Side-chain swaps in a minibinder against a YdaS family protein

The starting design was a helical, 94-residue minibinder set against a YdaS family helix-turn-helix protein from Comamonadaceae.

Target sequence: MNLKNYLFTKDKQGRIDFAASCGTTLGHLTNVANGYRAASVELAVLIEQQSGGEVTRQELFPDRYARMWPELGLGVPVSNHIS

Starting binder: SLEDLAEEVARSAGLSRRALEWVLLHMAGFFYDPDDELARHMSRRERRRLVREAVREAARAQAEGGEDEYRRRVDRFFRRARRSLRRRLERLLR

The two are predicted to dock like this:
Amino acid sequence: MNLKNYLFTKDKQGRIDFAASCGTTLGHLTNVANGYRAASVELAVLIEQQSGGEVTRQELFPDRYARMWPELGLGVPVSNHIS
Amino acid sequence: SLEDLAEEVARSAGLSRRALEWVLLHMAGFFYDPDDELARHMSRRERRRLVREAVREAARAQAEGGEDEYRRRVDRFFRRARRSLRRRLERLLR
Repeated sequence: MNLKNYLFTKDKQGRIDFAASCGTTLGHLTNVANGYRAASVELAVLIEQQSGGEVTRQELFPDRYARMWPELGLGVPVSNHIS
Repeated sequence: SLEDLAEEVARSAGLSRRALEWVLLHMAGFFYDPDDELARHMSRRERRRLVREAVREAARAQAEGGEDEYRRRVDRFFRRARRSLRRRLERLLR
């Protein structure tokens, strides 16, 4: 599940509580969810943990995931990066 | 508060609770991210105008195509607002 849809399953207090459990604010987390700010690796791990795996690191970094976790690059779109 | 304004305009426009929550989710990131300076450069009047426009856009989208449409159009609305504000700040901070 992507982070934005996961947050949308919660009411306002639930979203605030989730952000706090990840060590961040709802505002910052929402900007991550909307792609305006990159999550740190630490935040991505916490989001995955605190969501019980419903939101994964692969979903947070679809194009950067292969560079950070090359052993798990199965979730990255096939690249025609020959040049 | 900007949330109270959003709720007032949503009620007036007949916006569903679920669609209003989508707008509120965007507002949280747009206005209240402590690491984002963008909205700090908006006046109170500008902030209130943006909120009214966002809710009315969501209401039109809901009426035209339900959840799929208001999700898409609200996302686009805030993306465009951020781009416009960023361009304005770049001109002022040369």

All structures and binding outcomes here came from prediction, not measurement.

The binder's second helix lay across target Lys4, Phe8, Arg15, Leu26 and Thr30. The following loop, Asp33 to Asp36, met target Thr25, Gly27, His28, Asn31 and Arg37, while the fifth helix reached target Lys4, Asn5, Phe8 and Tyr36. Each variant was made from the parent, the best design at the time. Residues belong to the binder unless marked as the target's.

1. E21V and H26F, both in helix 2, replaced a salt bridge to target Arg15 and a hydrogen bond to target Lys4. Predicted binding fell far short of the parent's, and no reliable pose emerged. Both swaps put hydrophobic groups opposite positive charges, a plausible cost, though their effects were not separated.

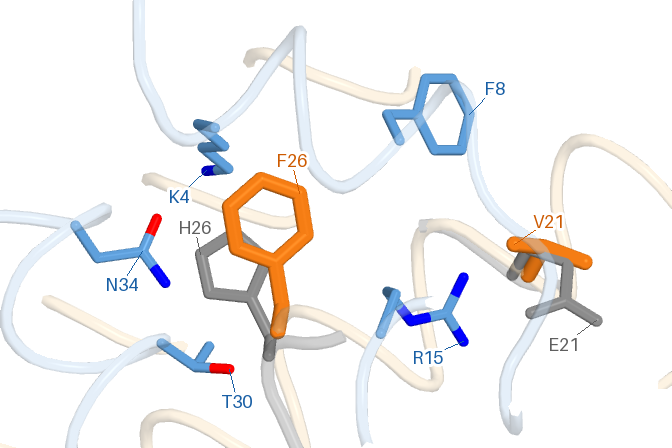
E21V and H26F laid onto the parent's pose near target Lys4, Phe8 and Arg15, with old side chains gray, new ones orange and target residues blue. Throughout, dashed lines are the polar contacts of just the one model drawn; some don't hold up in repeat predictions, and the text doesn't count them.

2. A28V enlarged a helix 2 residue resting on target Leu26, and D75W removed helix 5's salt bridge to target Lys4. Honestly, this looked like a large step backward in predicted binding. Its placement was uncertain, so crowding at position 28 and the lost charge both remained possible causes.

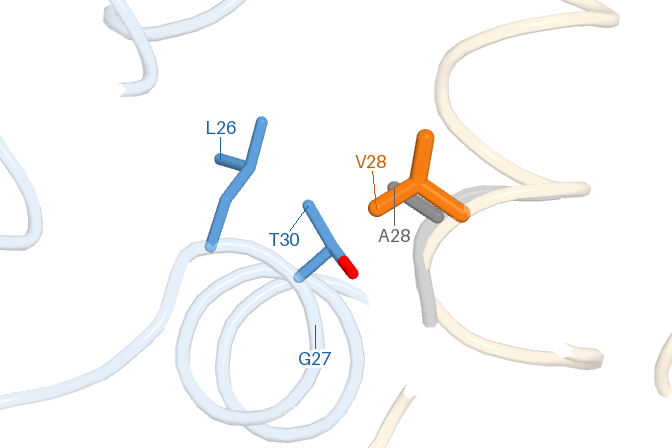
A28V beside target Leu26, Gly27 and Thr30.

3. H26F was paired with D36A in the loop, where the aspartate had hydrogen-bonded to target Asn31. The interface was predicted to bind far worse, with no dependable pose. Neither new side chain could replace the old hydrogen bonds. H26F had now appeared in two large losses, but never alone.

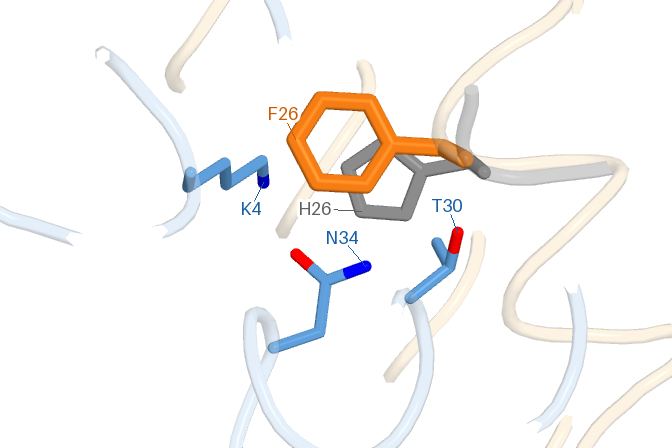
H26F laid onto the parent's pose near target Lys4, Thr30 and Asn34.

4. E21L replaced the glutamate paired with target Arg15, and P34Y replaced the loop proline lying against target Thr25. Computed binding trailed the parent's by a wide margin, and the pose was unresolved. Proline restricts the backbone, so a bulky tyrosine may have disturbed the loop, although the leucine could have contributed.

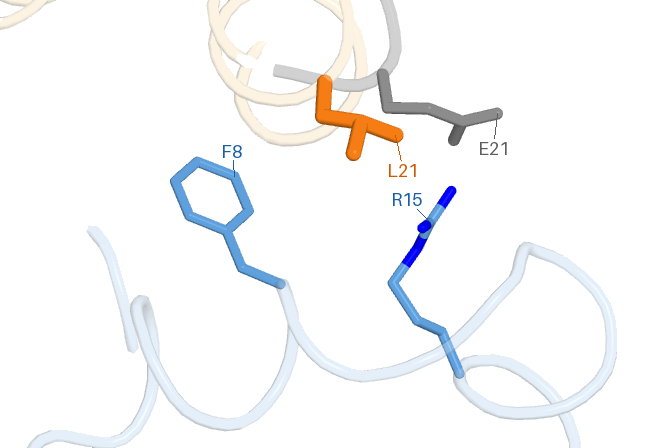
E21L near target Phe8 and Arg15.

5. G29E added a side chain in helix 2 where the backbone hydrogen-bonded to target Asn31, and P34S removed the proline against target Thr25. The mutant looked like a major setback in the prediction and found no convincing position. Glycine may have permitted a close approach that glutamate blocked, or serine may have loosened the loop.

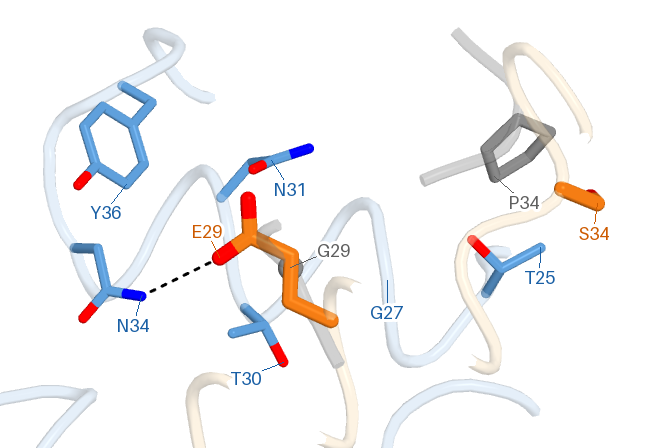
G29E and P34S near target Thr25, Gly27, Thr30 and Asn31.

6. L25N changed the helix 2 leucine nestled against target Lys4, Leu7 and Thr30, while D36N neutralized a hydrogen-bond partner of target Asn31. The modelled interface bound far worse and had no trustworthy geometry. Asparagine can still hydrogen-bond, so lost hydrophobic packing seemed the likelier cause.

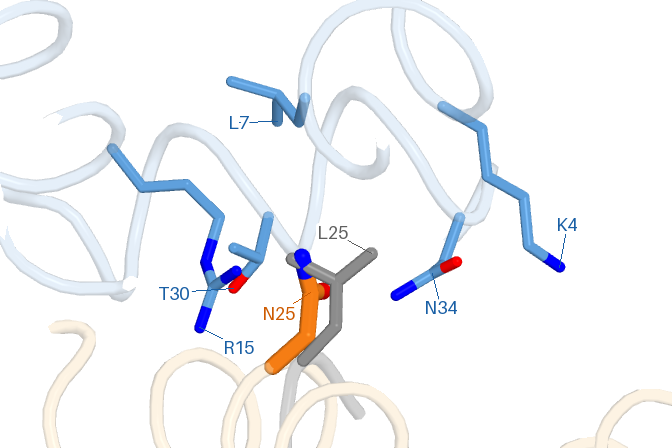
L25N near target Lys4, Leu7 and Thr30.

7. R82P replaced the helix 5 arginine lying against target Tyr36. Predicted binding was far below the parent's, without a credible pose. Proline lacks the backbone NH that a helix needs, so the damage probably extended beyond one contact.

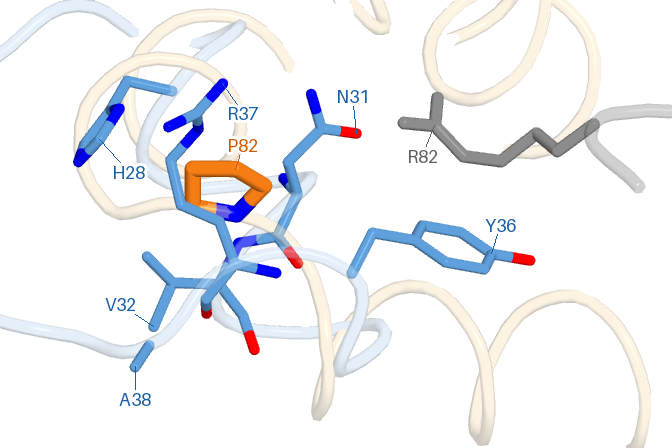
R82P laid onto the parent's pose near target Asn31, Tyr36 and Arg37.

8. R82F offered target Tyr36 an aromatic ring in place of the same arginine. This looked like a step backward in computed binding. Phe82 still leaned on the tyrosine, and Asp36 gained a salt bridge to target Arg37, so the contacts did not explain the decline.

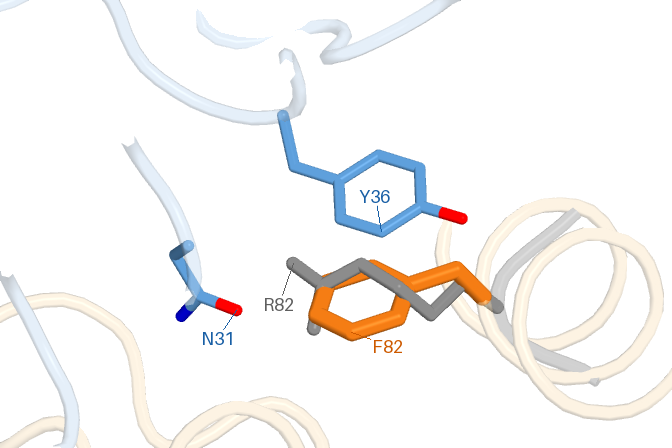
R82F near target Asn31 and Tyr36, with the old binder laid onto the new pose.

9. L25Q altered the leucine against target Lys4, Leu7 and Thr30, and F78M replaced a helix 5 ring that only grazed target Tyr36. The interface was expected to bind worse, and its arrangement was uncertain. A second polar amide at position 25 had accompanied a loss, suggesting a preference for hydrophobic packing, though Phe78 might have supported the fold.

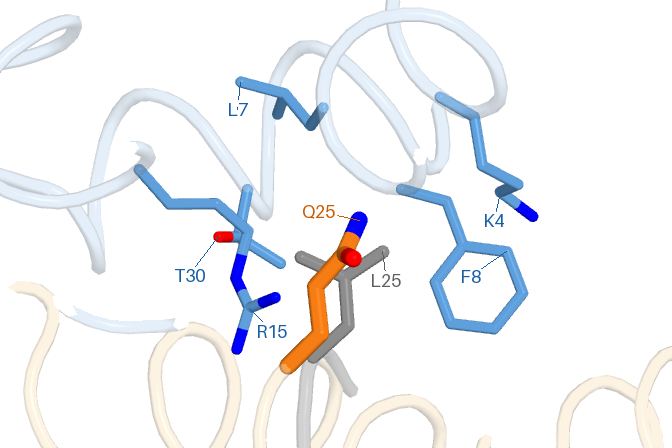
L25Q near target Lys4, Leu7, Phe8 and Thr30.

10. W22H shrank the helix 2 ring covering target Lys4 and Phe8. D35V replaced a loop aspartate that hydrogen-bonded to target His28 and, through a backbone bond, Arg37. Modelled binding lagged far behind the parent's, with no settled pose. Less buried surface and a lost polar partner were both reasonable explanations.

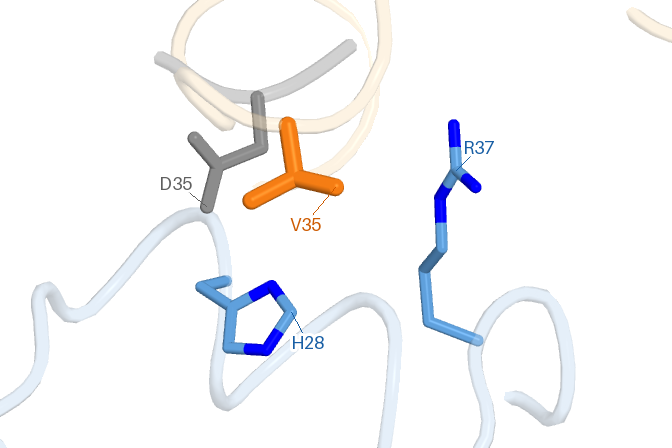
D35V near target His28 and Arg37.

11. P34V replaced the proline on target Thr25, and D75L removed the salt bridge to target Lys4. Frankly, the prediction looked much poorer, and the binder could not be placed reliably. Every swap at either position had come with a large loss, but always alongside another swap, leaving the blame unassigned.

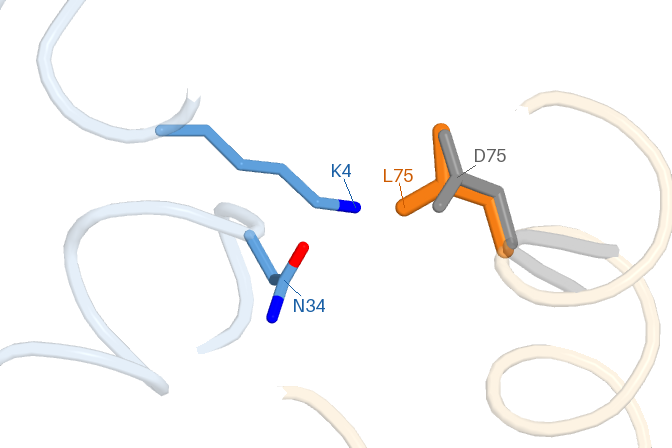
D75L laid onto the parent's pose near target Lys4 and Asn34.

12. D33S shortened a loop residue that sat against target Gly27, His28 and Asn31, hydrogen-bonded to that asparagine and formed a salt bridge with target Arg37. The interface was predicted to bind worse, and no firm pose resulted. Serine probably lacked the reach and charge to serve these partners. Through all these variants, the starting design had remained the parent.

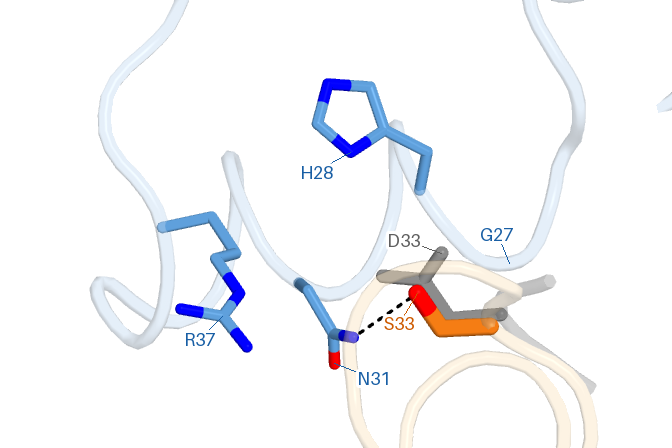
D33S near target Gly27, His28, Asn31 and Arg37.

13. L24E and F30M changed two helix 2 residues: Leu24 had no steady target contact, and Phe30 only brushed target Asn31. Predicted binding surpassed the parent's, and both swaps were carried forward.

Neither new side chain touched the target more than before. Instead, Arg18 gained a hydrogen bond to the backbone of target Phe8, and Gly29 a backbone bond to target Thr30. Glu21 lost its salt bridge to target Arg15, and Leu25 its packing on target Lys4. The helix may have settled differently, but neither swap could be credited alone.

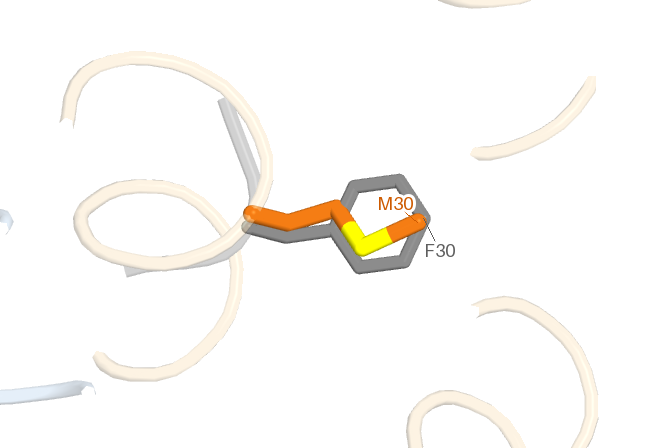
F30M, with no target residue close enough to be drawn.

14. Y32D replaced a helix 2 tyrosine that skimmed target Gly27. In the prediction this looked like a wash, and the parent was kept. Asp32 lightly touched target Thr25 and Gly27. Glu3 gained a salt bridge to target Lys12 and Asp36 a hydrogen bond to target Asn31, while Gly29 lost its bond to target Thr30, so the changes may have cancelled.

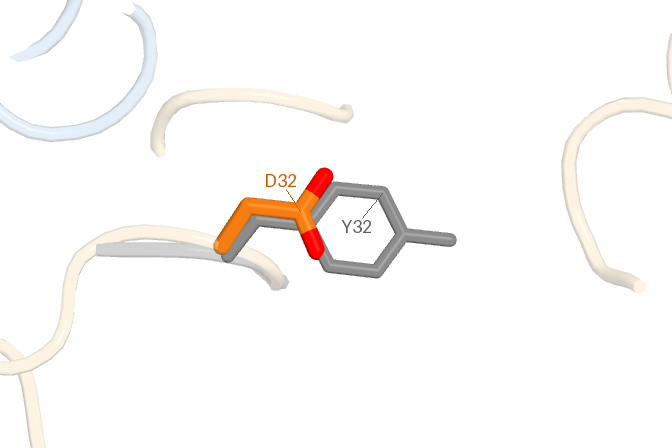
Y32D, with no target residue near enough to show.

15. R18A truncated the helix 2 arginine that lay on target Phe8 and hydrogen-bonded to its backbone. The computed interface bound worse, so the swap was dropped. Alanine hardly reached the phenylalanine, and Arg71 lost its hydrogen bond to target Asn5. Arginine's length and polar tip apparently helped secure this patch.

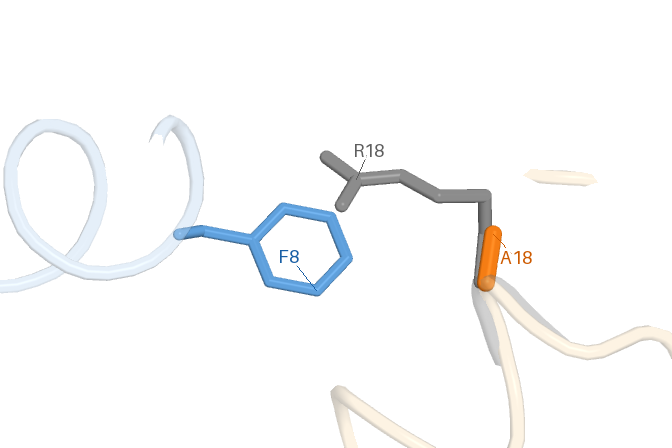
R18A beside target Phe8.

16. E21V replaced a glutamate now only fleetingly touching target Phe8, Lys10 and Arg15, and E67T changed a helix 5 residue grazing target Phe8. Predicted binding resembled that of the parent, which stayed.

Val21 packed against target Phe8, while Thr67 made no steady contact. Glu24 paired with target Arg15 and Asp36 bonded to target Asn31, but Arg71 lost target Asn5. Glu24, absent in variant 1, may have covered for the missing charge.

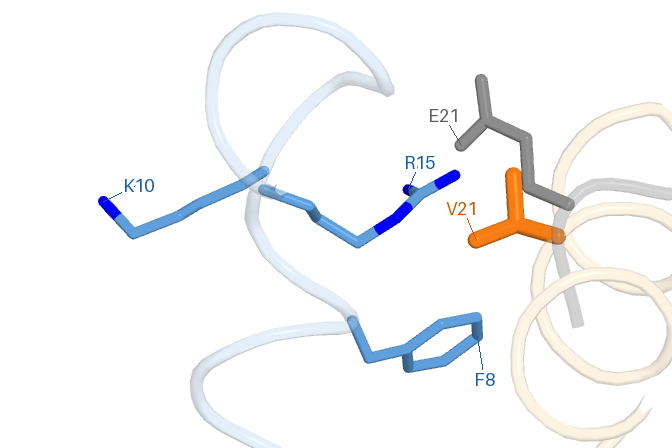
E21V near target Phe8, Lys10 and Arg15.

17. H26D put an acid in place of the histidine hydrogen-bonded to target Lys4. Honestly, this looked like an improvement in predicted binding, and it became the parent. Asp26 formed a salt bridge with the lysine and a hydrogen bond to target Asn34, although Gly29 lost its bond to target Thr30. A carboxylate probably suited both partners, consistent with the poor showing of variants carrying phenylalanine here.

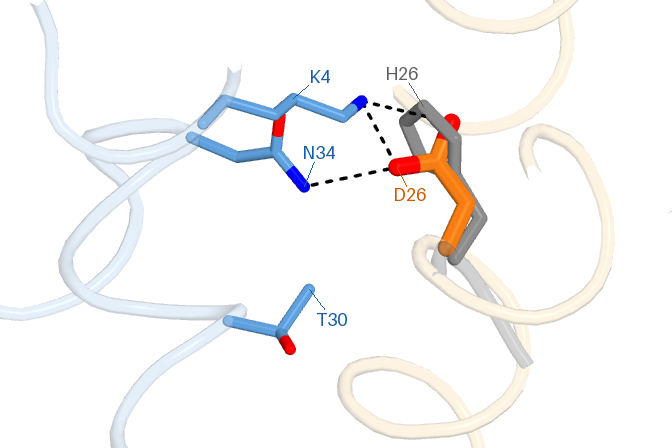
H26D near target Lys4, Thr30 and Asn34.

18. R82H replaced the arginine against target Tyr36 with a smaller, polar ring. The interface was expected to bind about the same, and the parent was retained. His82 preserved the packing. Given the proline and phenylalanine results on an earlier parent, this site may prefer a polar residue that keeps the helix intact.

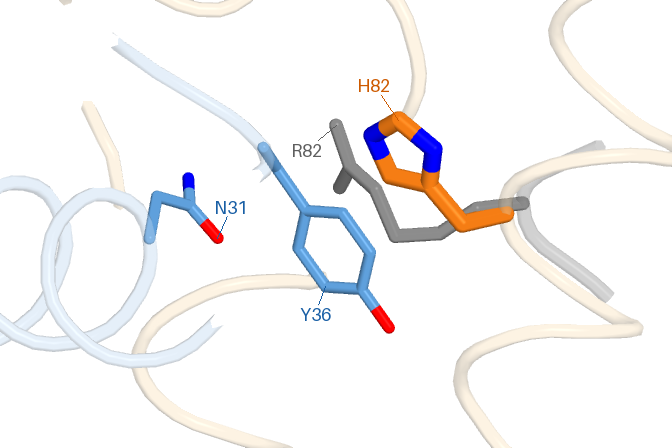
R82H near target Asn31 and Tyr36.

19. Y32D again replaced the tyrosine skimming target Gly27, this time in the parent carrying Asp26. Computed binding exceeded the parent's, and the swap was kept. Asp32 made only light contact with target Thr25 and Gly27, and Glu3 again paired with target Lys12. Unlike in variant 14, there was no Gly29 bond to target Thr30 left to lose, which might explain the different outcome.

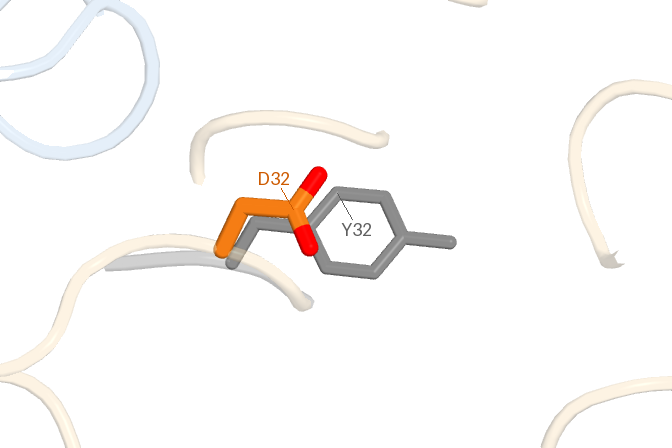
Y32D, with no target residue within drawing range.

The best design carried L24E, H26D, F30M and Y32D. It was predicted to bind far better than the start, with a confidently modelled interface.

Final binder: SLEDLAEEVARSAGLSRRALEWVELDMAGMFDDPDDELARHMSRRERRRLVREAVREAARAQAEGGEDEYRRRVDRFFRRARRSLRRRLERLLR

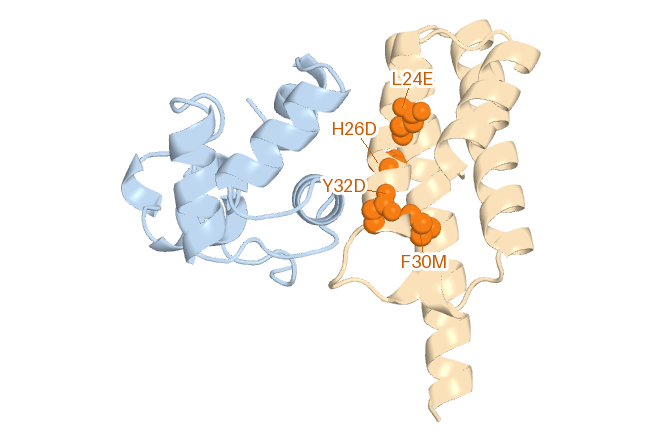
The whole final complex, with the target pale blue, the binder pale orange and side chains that differ from the start as orange spheres.

For this target, the predictions favored acids facing its positive charges: Asp26 and Asp75 at target Lys4, Glu21 at target Arg15 and Glu3 at target Lys12, though position 21 tolerated valine in one variant carrying Glu24. They favored a long arginine at position 18 on target Phe8, with bulky Trp22 and hydrophobic Leu25 packing nearby and Arg71 bonding to target Asn5. Compact Gly29 and Asp33 held target Asn31, Asp33 also bonded to target His28, and Asp35 made a backbone bond to target Arg37. Arginine or histidine suited position 82 against target Tyr36. At the margins, Glu24 with Met30 helped, as did Asp32 once Asp26 was present.

The predictions argued against trimming Arg18 or Asp33 and against proline or phenylalanine at position 82. On the weaker evidence of paired swaps, they also discouraged hydrophobic residues at positions 26 and 75, polar ones at position 25, and replacing Pro34.